The binder covers a helical surface on a beta-lactamase from Campylobacterota, where leucines and a tyrosine lie among charged and polar side chains. Everything said here about structures and binding comes from computational prediction, and none of it is measured.

Target sequence: METTMENANKAFNEERYDVSFAMFNALAKEGYTDAIYLVGRHYKEGYGVEADHEKAISIWKRASKRGSLDAQYALLEITQTTTQCCKG

The binder is a nanobody with this starting sequence: QVQLQESGGGLVQAGGSLRLSCAASGTILSTAWVGWYRQAPGKERELVASIIGDDFTIYADSVKGRFTISRDNAKNTVYLQMNSLKPEDTAVYYCAVLTLTSATTRERKDYWGQGTQVTVSS

Here is the predicted structure of the unmutated complex.
């Protein structure tokens, strides 16, 4: 199966997260901004990889620089969650 | 109603400086993603700089070291200090505020200013 955004999204929608993670990482290395964002989602949720919020934030900063609004909203969501440490 | 009021644009010579301001009403900027985007004729809109909270900032690589985003929470205003301007910085600059209304529905609400023209002559 060729590594394309279409095939990566298909694997993701079919919940084959080990496949989608590998495909999105390859696409991200080629500079596909949507793929960079989606690698961050895999780290945020633990899809096919152990969840790592700090890694997700780092990756989403890269996608944001490339113009991804999805990454900016993801950063807003995750930083709001992490900054509410003082609420019971 | 959320209103964004941009100011500070204009015509400037290469190497010069401008400071853009975005004053908000109807929303609290300290809890939102606030940023500046720009769009040159015939090009896609691109992120210039953004800020969450006090110091979570992101800059486009093309402006890093020359532009600084900052926020004054008492005035509910975000600033973009633009130094060492180049003709390539010529664009309409938009202030944007991105919010999430609910964590469970993840409703995205984005607010945009009307834009302010920045023109850098060579």
């Amino acid at each position: 199966m060729e590594t394309t955004m279409e095939n990566a999204n298909k694997a993701f929608n079919e919940e084959r997260y080990d496949v989608s993670f590998a495909m999105f990482n390859a696409l991200a290395k080629e500079g596909y901004t949507d793929a960079i964002y989606l690698v961050g989602r895999h780290y945020k949720e633990g899809y096919g990889v152990e969840a790592d919020h700090e890694k997700a934030i780092s990756i989403w900063k890269r996608a944001s620089k490339r113009g991804s609004l999805d990454a900016q909203y993801a950063l807003l969501e995750i930083t709001q969650t992490t900054t509410q440490c003082c609420k019971g | 109603q959320v209103q964004l009021q941009e100011s500070g644009g204009g015509l400037v010579q290469a190497g010069g400086s401008l400071r853009l301001s975005c004053a908000a009403s109807g929303t609290i900027l300290s809890t939102a993603w606030v940023g500046w985007y720009r769009q040159a004729p015939g090009k896609e809109r691109e992120l210039v700089a953004s800020i969450i909270g006090d110091d979570f900032t992101i800059y486009a690589d093309s402006v890093k070291g020359r532009f600084t985003i900052s926020r004054d929470n008492a005035k509910n205003t975000v600033y973009l200090q633009m130094n060492s301007l180049k003709p390539e910085d010529t664009a309409v600059y938009y202030c944007a505020v991105l919010t999430l209304t609910s964590a469970t529905t993840r409703e995205r609400k984005d607010y945009w200013g009307q834009g302010t023209q920045v023109t850098v002559s060579s």

Residues are numbered sequentially along each chain, not by an antibody scheme. Every edit is in the binder, and each design is made from and compared with the baseline, the best design up to that point.

Y59, in CDR2, only grazes the target's K65. Is Y59→N predicted to reduce affinity?

Result: Yes, it reduces it. The model cannot place this design reliably on the target. So light a contact hardly explains the loss, though the ring may help support the binder's own structure.

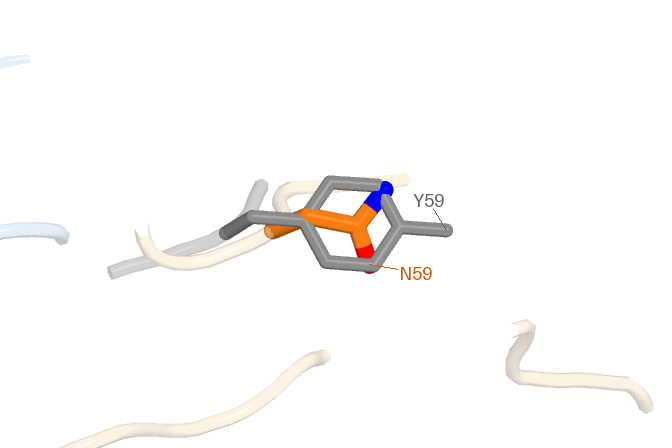
The Y59→N site, with no target residue near enough to draw; close-ups show old side chains in gray, new ones in orange and target residues in blue. Only one of the repeated predictions is pictured each time, with dashes for its possible hydrogen bonds; the text counts only contacts that most of the models share.

R106, in CDR3, forms a salt bridge with the target's E77. Is R106→H a predicted gain-of-affinity edit?

Result: No, expected affinity is about unchanged. Histidine still rests against E77 without the salt bridge, which suggests that this charge pair adds little.

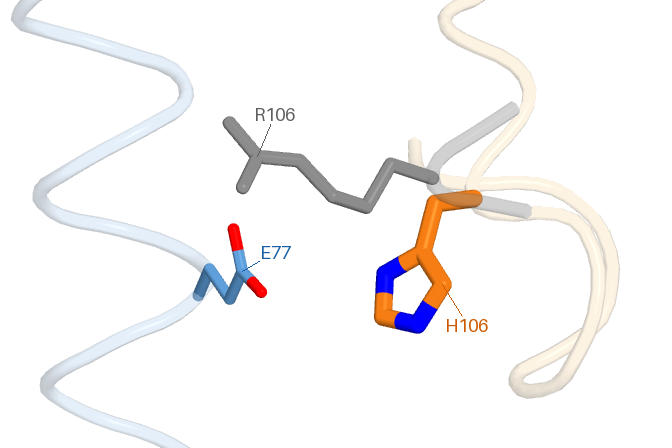
R106→H beside the target's E77.

R108, also in CDR3, lies against the target's D70 and Y73 and makes a salt bridge with D70. Where does R108→V stand relative to the baseline in predicted binding?

Result: Behind it, with no dependable binding position. Valine gives up the charge and is probably too short to cover Y73 in compensation.

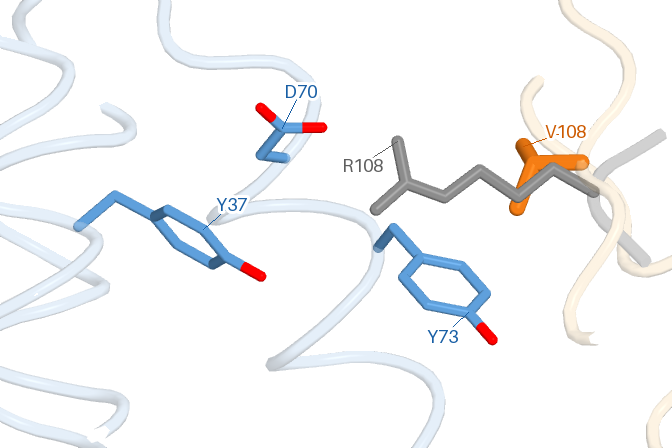
R108→V with the target's Y37, D70 and Y73.

T99, in CDR3, brushes the target's Y73 and L76. Is the T99→I design expected to bind better than the baseline?

Result: Yes, it is the better binder in the prediction, and it becomes the baseline. Isoleucine touches the same two residues just as lightly, so the contacts do not explain the gain. A more hydrophobic side chain may steady the loop.

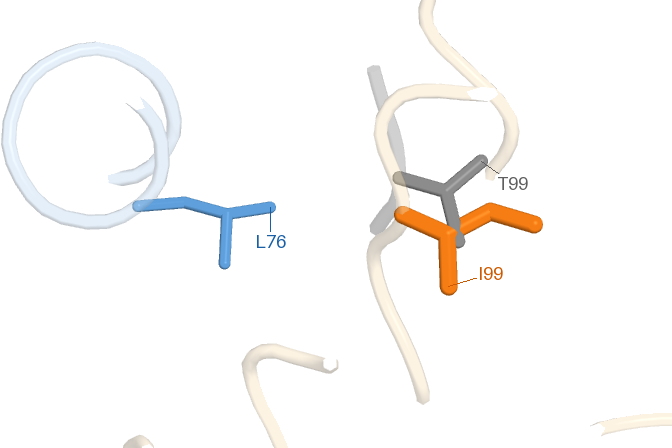
T99→I near the target's L76.

I58, in CDR2, rests against the target's K61 and K65. Which prediction fits I58→D: stronger binder, weaker binder or no change?

Result: Weaker binder. The aspartate finds no lasting partner, and the binder shifts. Its L98 gains contact with the target's Q72, but its I52 leaves L75 and L76, and its T31 loses a backbone hydrogen bond to Q80. In this setting, the new charge apparently cannot make up for the lost packing.

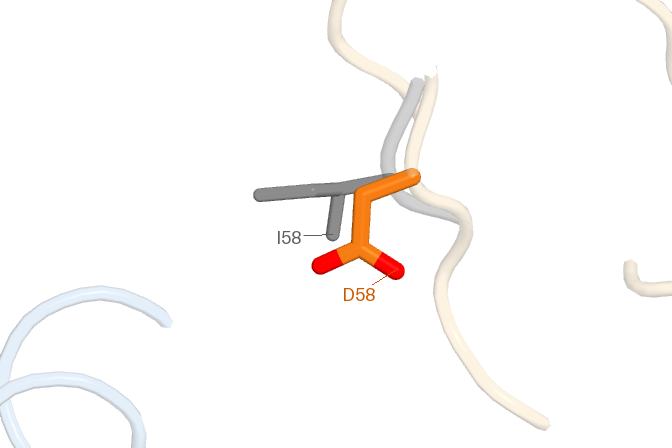
I58→D, with the old binder laid onto the new pose and no target residue near enough to draw.

The next design is W33→F/I58→D/L100→I/D110→Q. W33, in CDR1, contacts the target's Q72, L75 and L76, while I58 meets K61 and K65. In CDR3, L100 lies against the target's Y73, L76 and E77, and D110 skims Y73. Do these edits reduce predicted affinity?

Result: No, they raise it, and all four are carried forward. F33 keeps Q72 and L76, I100 keeps all three partners, and Q110 lightly touches L69 and Y73. D58 now lies against both lysines and forms a salt bridge with K65, while the binder's D61 loses its own bridge to K65 and R106 loses packing against E77. No single edit can be credited, but the effect of aspartate at 58 seems to depend on the residues that accompany it.

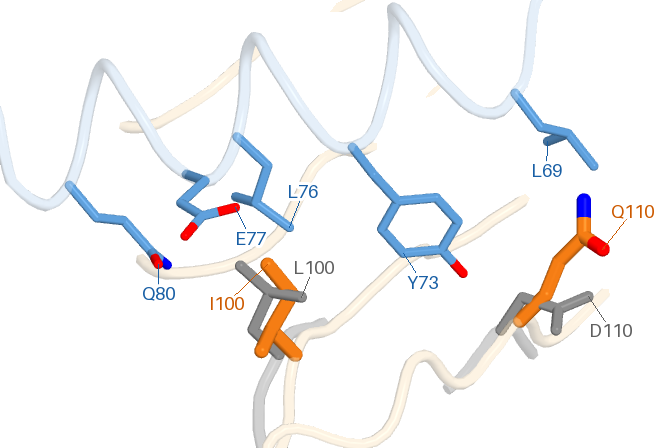
L100→I and D110→Q with the target's L69, Y73, L76, E77 and Q80.

In this baseline, R108 still pairs with the target's D70 and leans on Y73. Is R108→F a predicted gain-of-affinity edit?

Result: Yes, modelled affinity improves, and F108 joins the baseline. The ring lies against the target's L69 and Y73, and the binder's R106 also reaches Y73. Lost are the D70 salt bridge, the contacts of F33 with L76 and I100 with E77, and a backbone hydrogen bond from the binder's K109 to Y73. Covering this hydrophobic patch with a broad side chain, which valine could not offer, seems worth more than the charge pair.

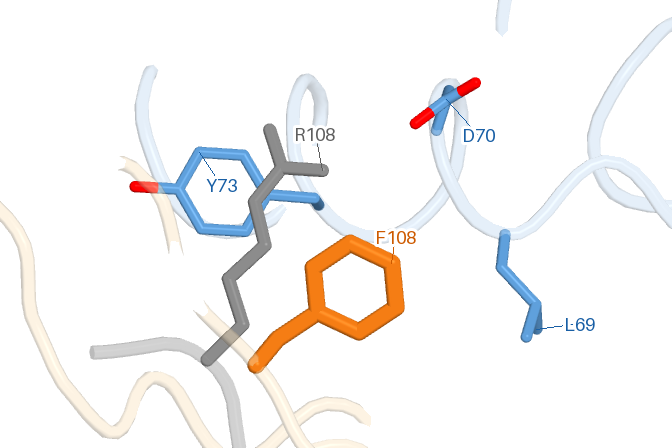
R108→F with the target's L69, D70 and Y73.

T31, in CDR1, makes a backbone hydrogen bond to the target's Q80. Where does the prediction place T31→K relative to the baseline?

Result: About level, so the baseline stays. Lysine only grazes the target's L76 and Q80, and the hydrogen bond is no longer seen. That bond apparently matters little here.

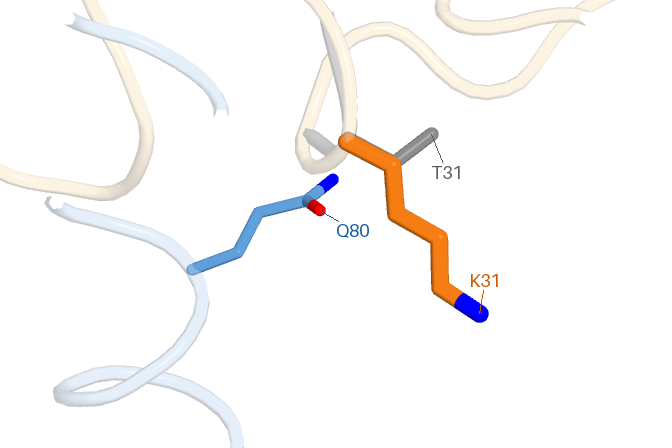
T31→K beside the target's Q80.

F56, in CDR2, spreads over the target's I57, K61, L75 and T79. Is the F56→L design predicted to be a better binder?

Result: No, the two are on par, and F56 stays. Leucine keeps only the contact with K61, so the ring's wider reach seems dispensable when a smaller hydrophobic residue takes its place.

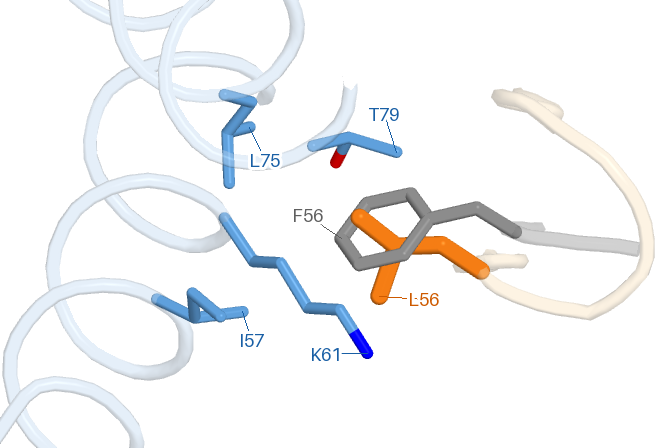
F56→L with the target's I57, K61, L75 and T79.

Now consider I52→V/F56→N/F108→R. I52, in CDR2, sits on the target's L75 and L76, F56 covers I57, K61, L75 and T79, and F108 covers L69 and Y73. Is the prediction stronger binding, weaker binding or no change?

Result: Weaker binding. V52 holds both leucines, but N56 only brushes I57, K61 and T79. R108 keeps Y73 and trades L69 for the D70 salt bridge. Elsewhere, the binder's L98 gains Q72, its K109 regains the hydrogen bond to Y73, and its R106 leaves Y73. Undoing the earlier gain at 108 and making 56 polar may both cost something, but their effects are not separated.

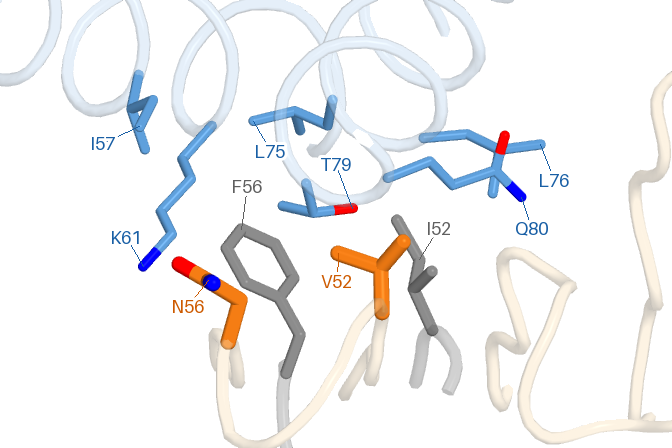
F56→N and I52→V with the target's I57, K61, L75, L76, T79 and Q80.

F33 contacts the target's Q72, E107 in CDR3 lightly touches Y73, and F108 lies against L69 and Y73. Is F33→Y/E107→D/F108→L expected to reduce affinity?

Result: Yes, by a large margin, and no trustworthy complex emerges. Losing the ring at 108 is a plausible cause, but with three simultaneous edits the blame cannot be assigned.

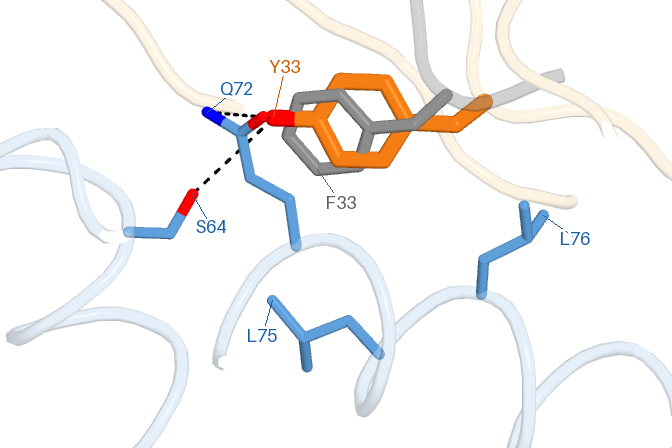
F33→Y with the target's S64, Q72, L75 and L76.

T105, in CDR3, has no lasting contact with the target. Does T105→R bring a predicted gain in affinity?

Result: No, it is about unchanged. Arginine finds no regular partner either, so the added charge probably lies outside the interface.

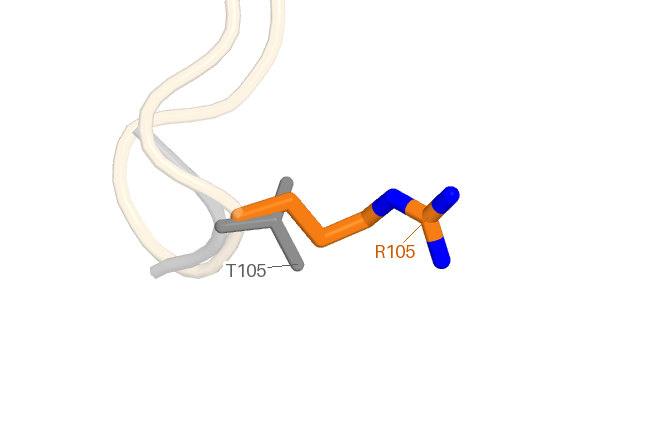
T105→R, with no target residue near enough to draw.

The binder's I52 rests on the target's L75 and L76. Where does I52→S stand against the baseline in modelled binding?

Result: Far behind, and the model cannot settle on how it docks. Isoleucine and valine both cover these leucines, whereas small, polar serine would probably leave a gap over the hydrophobic surface.

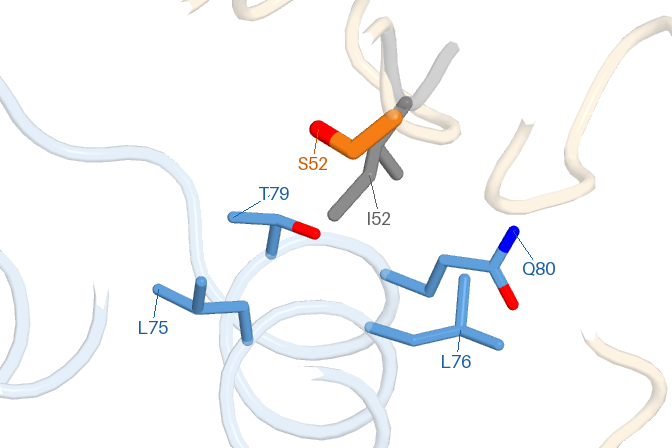
I52→S laid onto the earlier design's pose, with the target's L75, L76, T79 and Q80.

A103, in CDR3, makes glancing contact with the target's Y73. Is the A103→P design expected to outdo the baseline?

Result: No, they are on par. Proline keeps the same faint contact, and the loop seems to accept its more rigid backbone without benefiting.

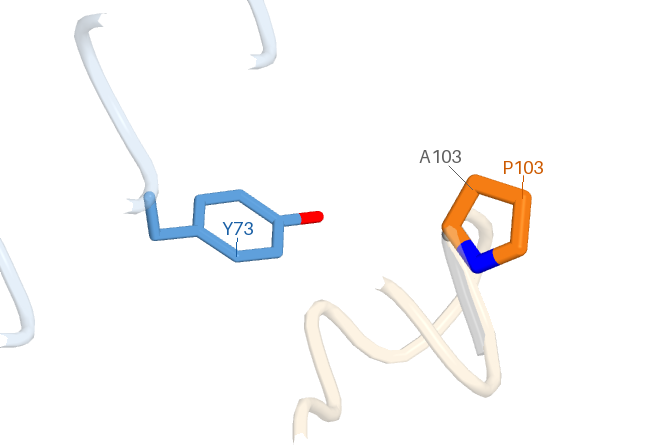
A103→P beside the target's Y73.

The binder's F33 lies against the target's Q72. Does F33→S belong with the predicted stronger binders, the weaker ones or the unchanged?

Result: The weaker ones, by a wide margin. Yet serine keeps the contact with Q72 and adds a hydrogen bond to it, while the binder's D55, F56 and L98 gain contacts with T79, I78 and Q72, respectively. These additions do not account for the loss. The likely problem is the space left by the missing ring.

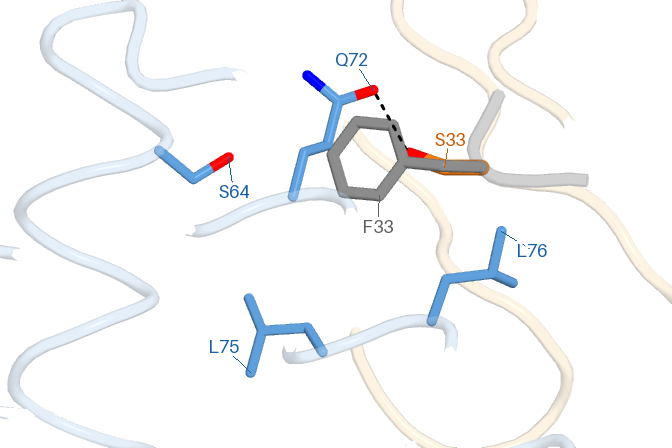
F33→S with the target's S64, Q72, L75 and L76.

The binder's D58 lies against the target's K61 and K65, forming a salt bridge with the latter. Does D58→Y reduce predicted affinity?

Result: Yes, sharply, leaving no credible bound arrangement. Tyrosine removes the charge pair and may be too bulky for a site that has accommodated isoleucine and aspartate.

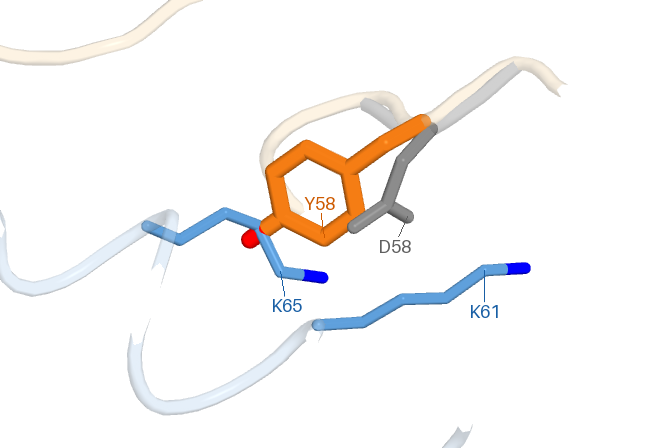
D58→Y laid onto the earlier design's pose, with the target's K61 and K65.

The binder's T31 hydrogen-bonds through the backbone to the target's Q80, I52 sits on L75 and L76, and F56 spans I57, K61, L75 and T79. Is T31→K/I52→V/F56→L a predicted gain in affinity?

Result: Yes, computed affinity improves, and all three edits enter the baseline. K31 keeps the backbone bond, V52 keeps both leucines, and L56 contacts I57 and K61. The binder's F33 now reaches the target's L75 as well. Smaller hydrophobic residues in CDR2 may allow a closer fit. T31→K and F56→L were each neutral alone, but I52→V is never tested by itself, so the gain belongs to the combination.

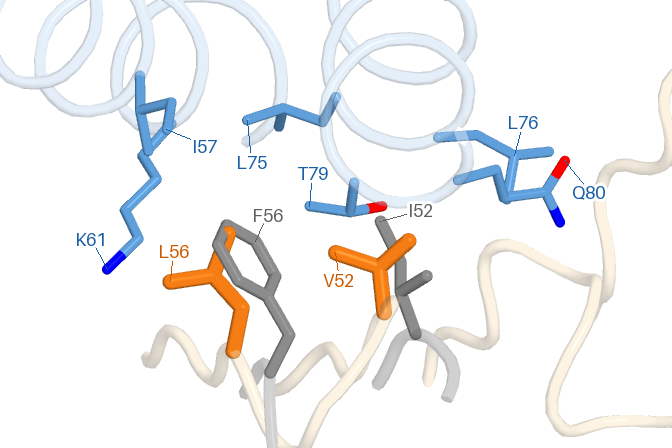
F56→L and I52→V with the target's I57, K61, L75, L76, T79 and Q80.

F33 now touches both Q72 and L75 of the target. Where is F33→N predicted to stand relative to the baseline?

Result: Far behind, with no reliable placement on the target. Like serine, asparagine is polar and lacks a ring, which strengthens the inference that this site needs a large, flat side chain.

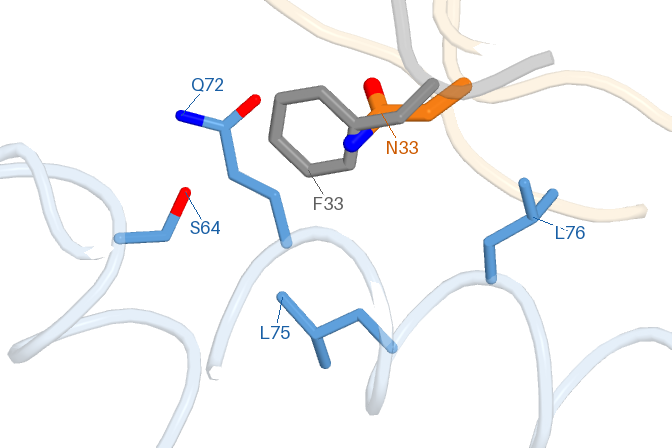
F33→N with the target's S64, Q72, L75 and L76.

Starting again from F33 against the target's Q72 and L75, is the F33→Y design expected to be the better binder?

Result: No, the two are on par, and F33 stays. Tyrosine keeps both contacts and adds a hydrogen bond to the target's S64, while the binder's K64 comes close to the like-charged K65 of the target. These effects may offset each other, or both may be small. Tyrosine's tolerance here suggests that it was not the main problem in F33→Y/E107→D/F108→L.

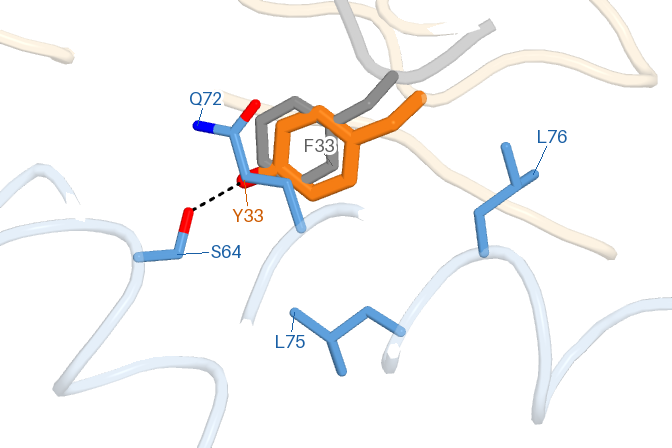
F33→Y with the target's S64, Q72, L75 and L76.

The best design overall carries T31→K/W33→F/I52→V/F56→L/I58→D/T99→I/L100→I/R108→F/D110→Q. It is predicted to bind far better than the starting nanobody, and its interface is modelled with confidence.

Final sequence: QVQLQESGGGLVQAGGSLRLSCAASGTILSKAFVGWYRQAPGKERELVASIVGDDLTDYADSVKGRFTISRDNAKNTVYLQMNSLKPEDTAVYYCAVLIITSATTREFKQYWGQGTQVTVSS

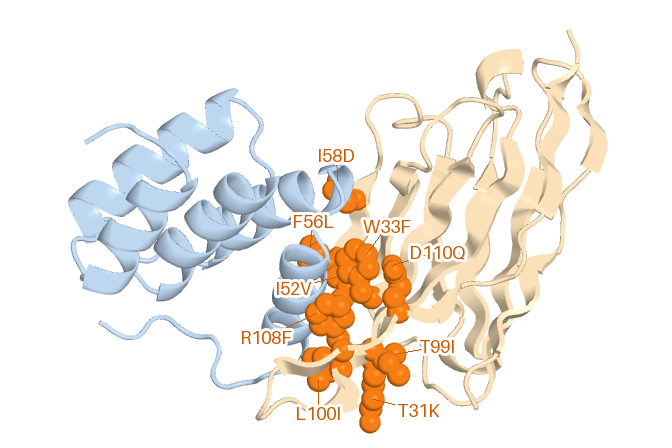
The final complex, with the target in pale blue, the binder in pale orange and the side chains that differ from the start as orange spheres.

For this target, the predictions favor hydrophobic cover over L69, Y73, L75 and L76. The binder does best with an aromatic ring at 33 against Q72 and L75, valine or isoleucine at 52 on the two leucines, and phenylalanine at 108 over L69 and Y73, alongside its L98 and I100. Isoleucine is favored at 99, although it has little direct contact. Near the target's lysines, leucine or phenylalanine suits binder position 56, and tyrosine is worth keeping at 59. Aspartate at 58 can pair with the target's K65, though it succeeds only in company with other edits.

Binder positions 31, 103, 105 and 106 tolerate the edits tried. The predictions argue against small polar residues at 33 or 52, tyrosine at 58, asparagine at 59 and valine at 108. They also suggest that an extra hydrogen bond or salt bridge is a poor trade for a well-fitted hydrophobic side chain at 33 or 108.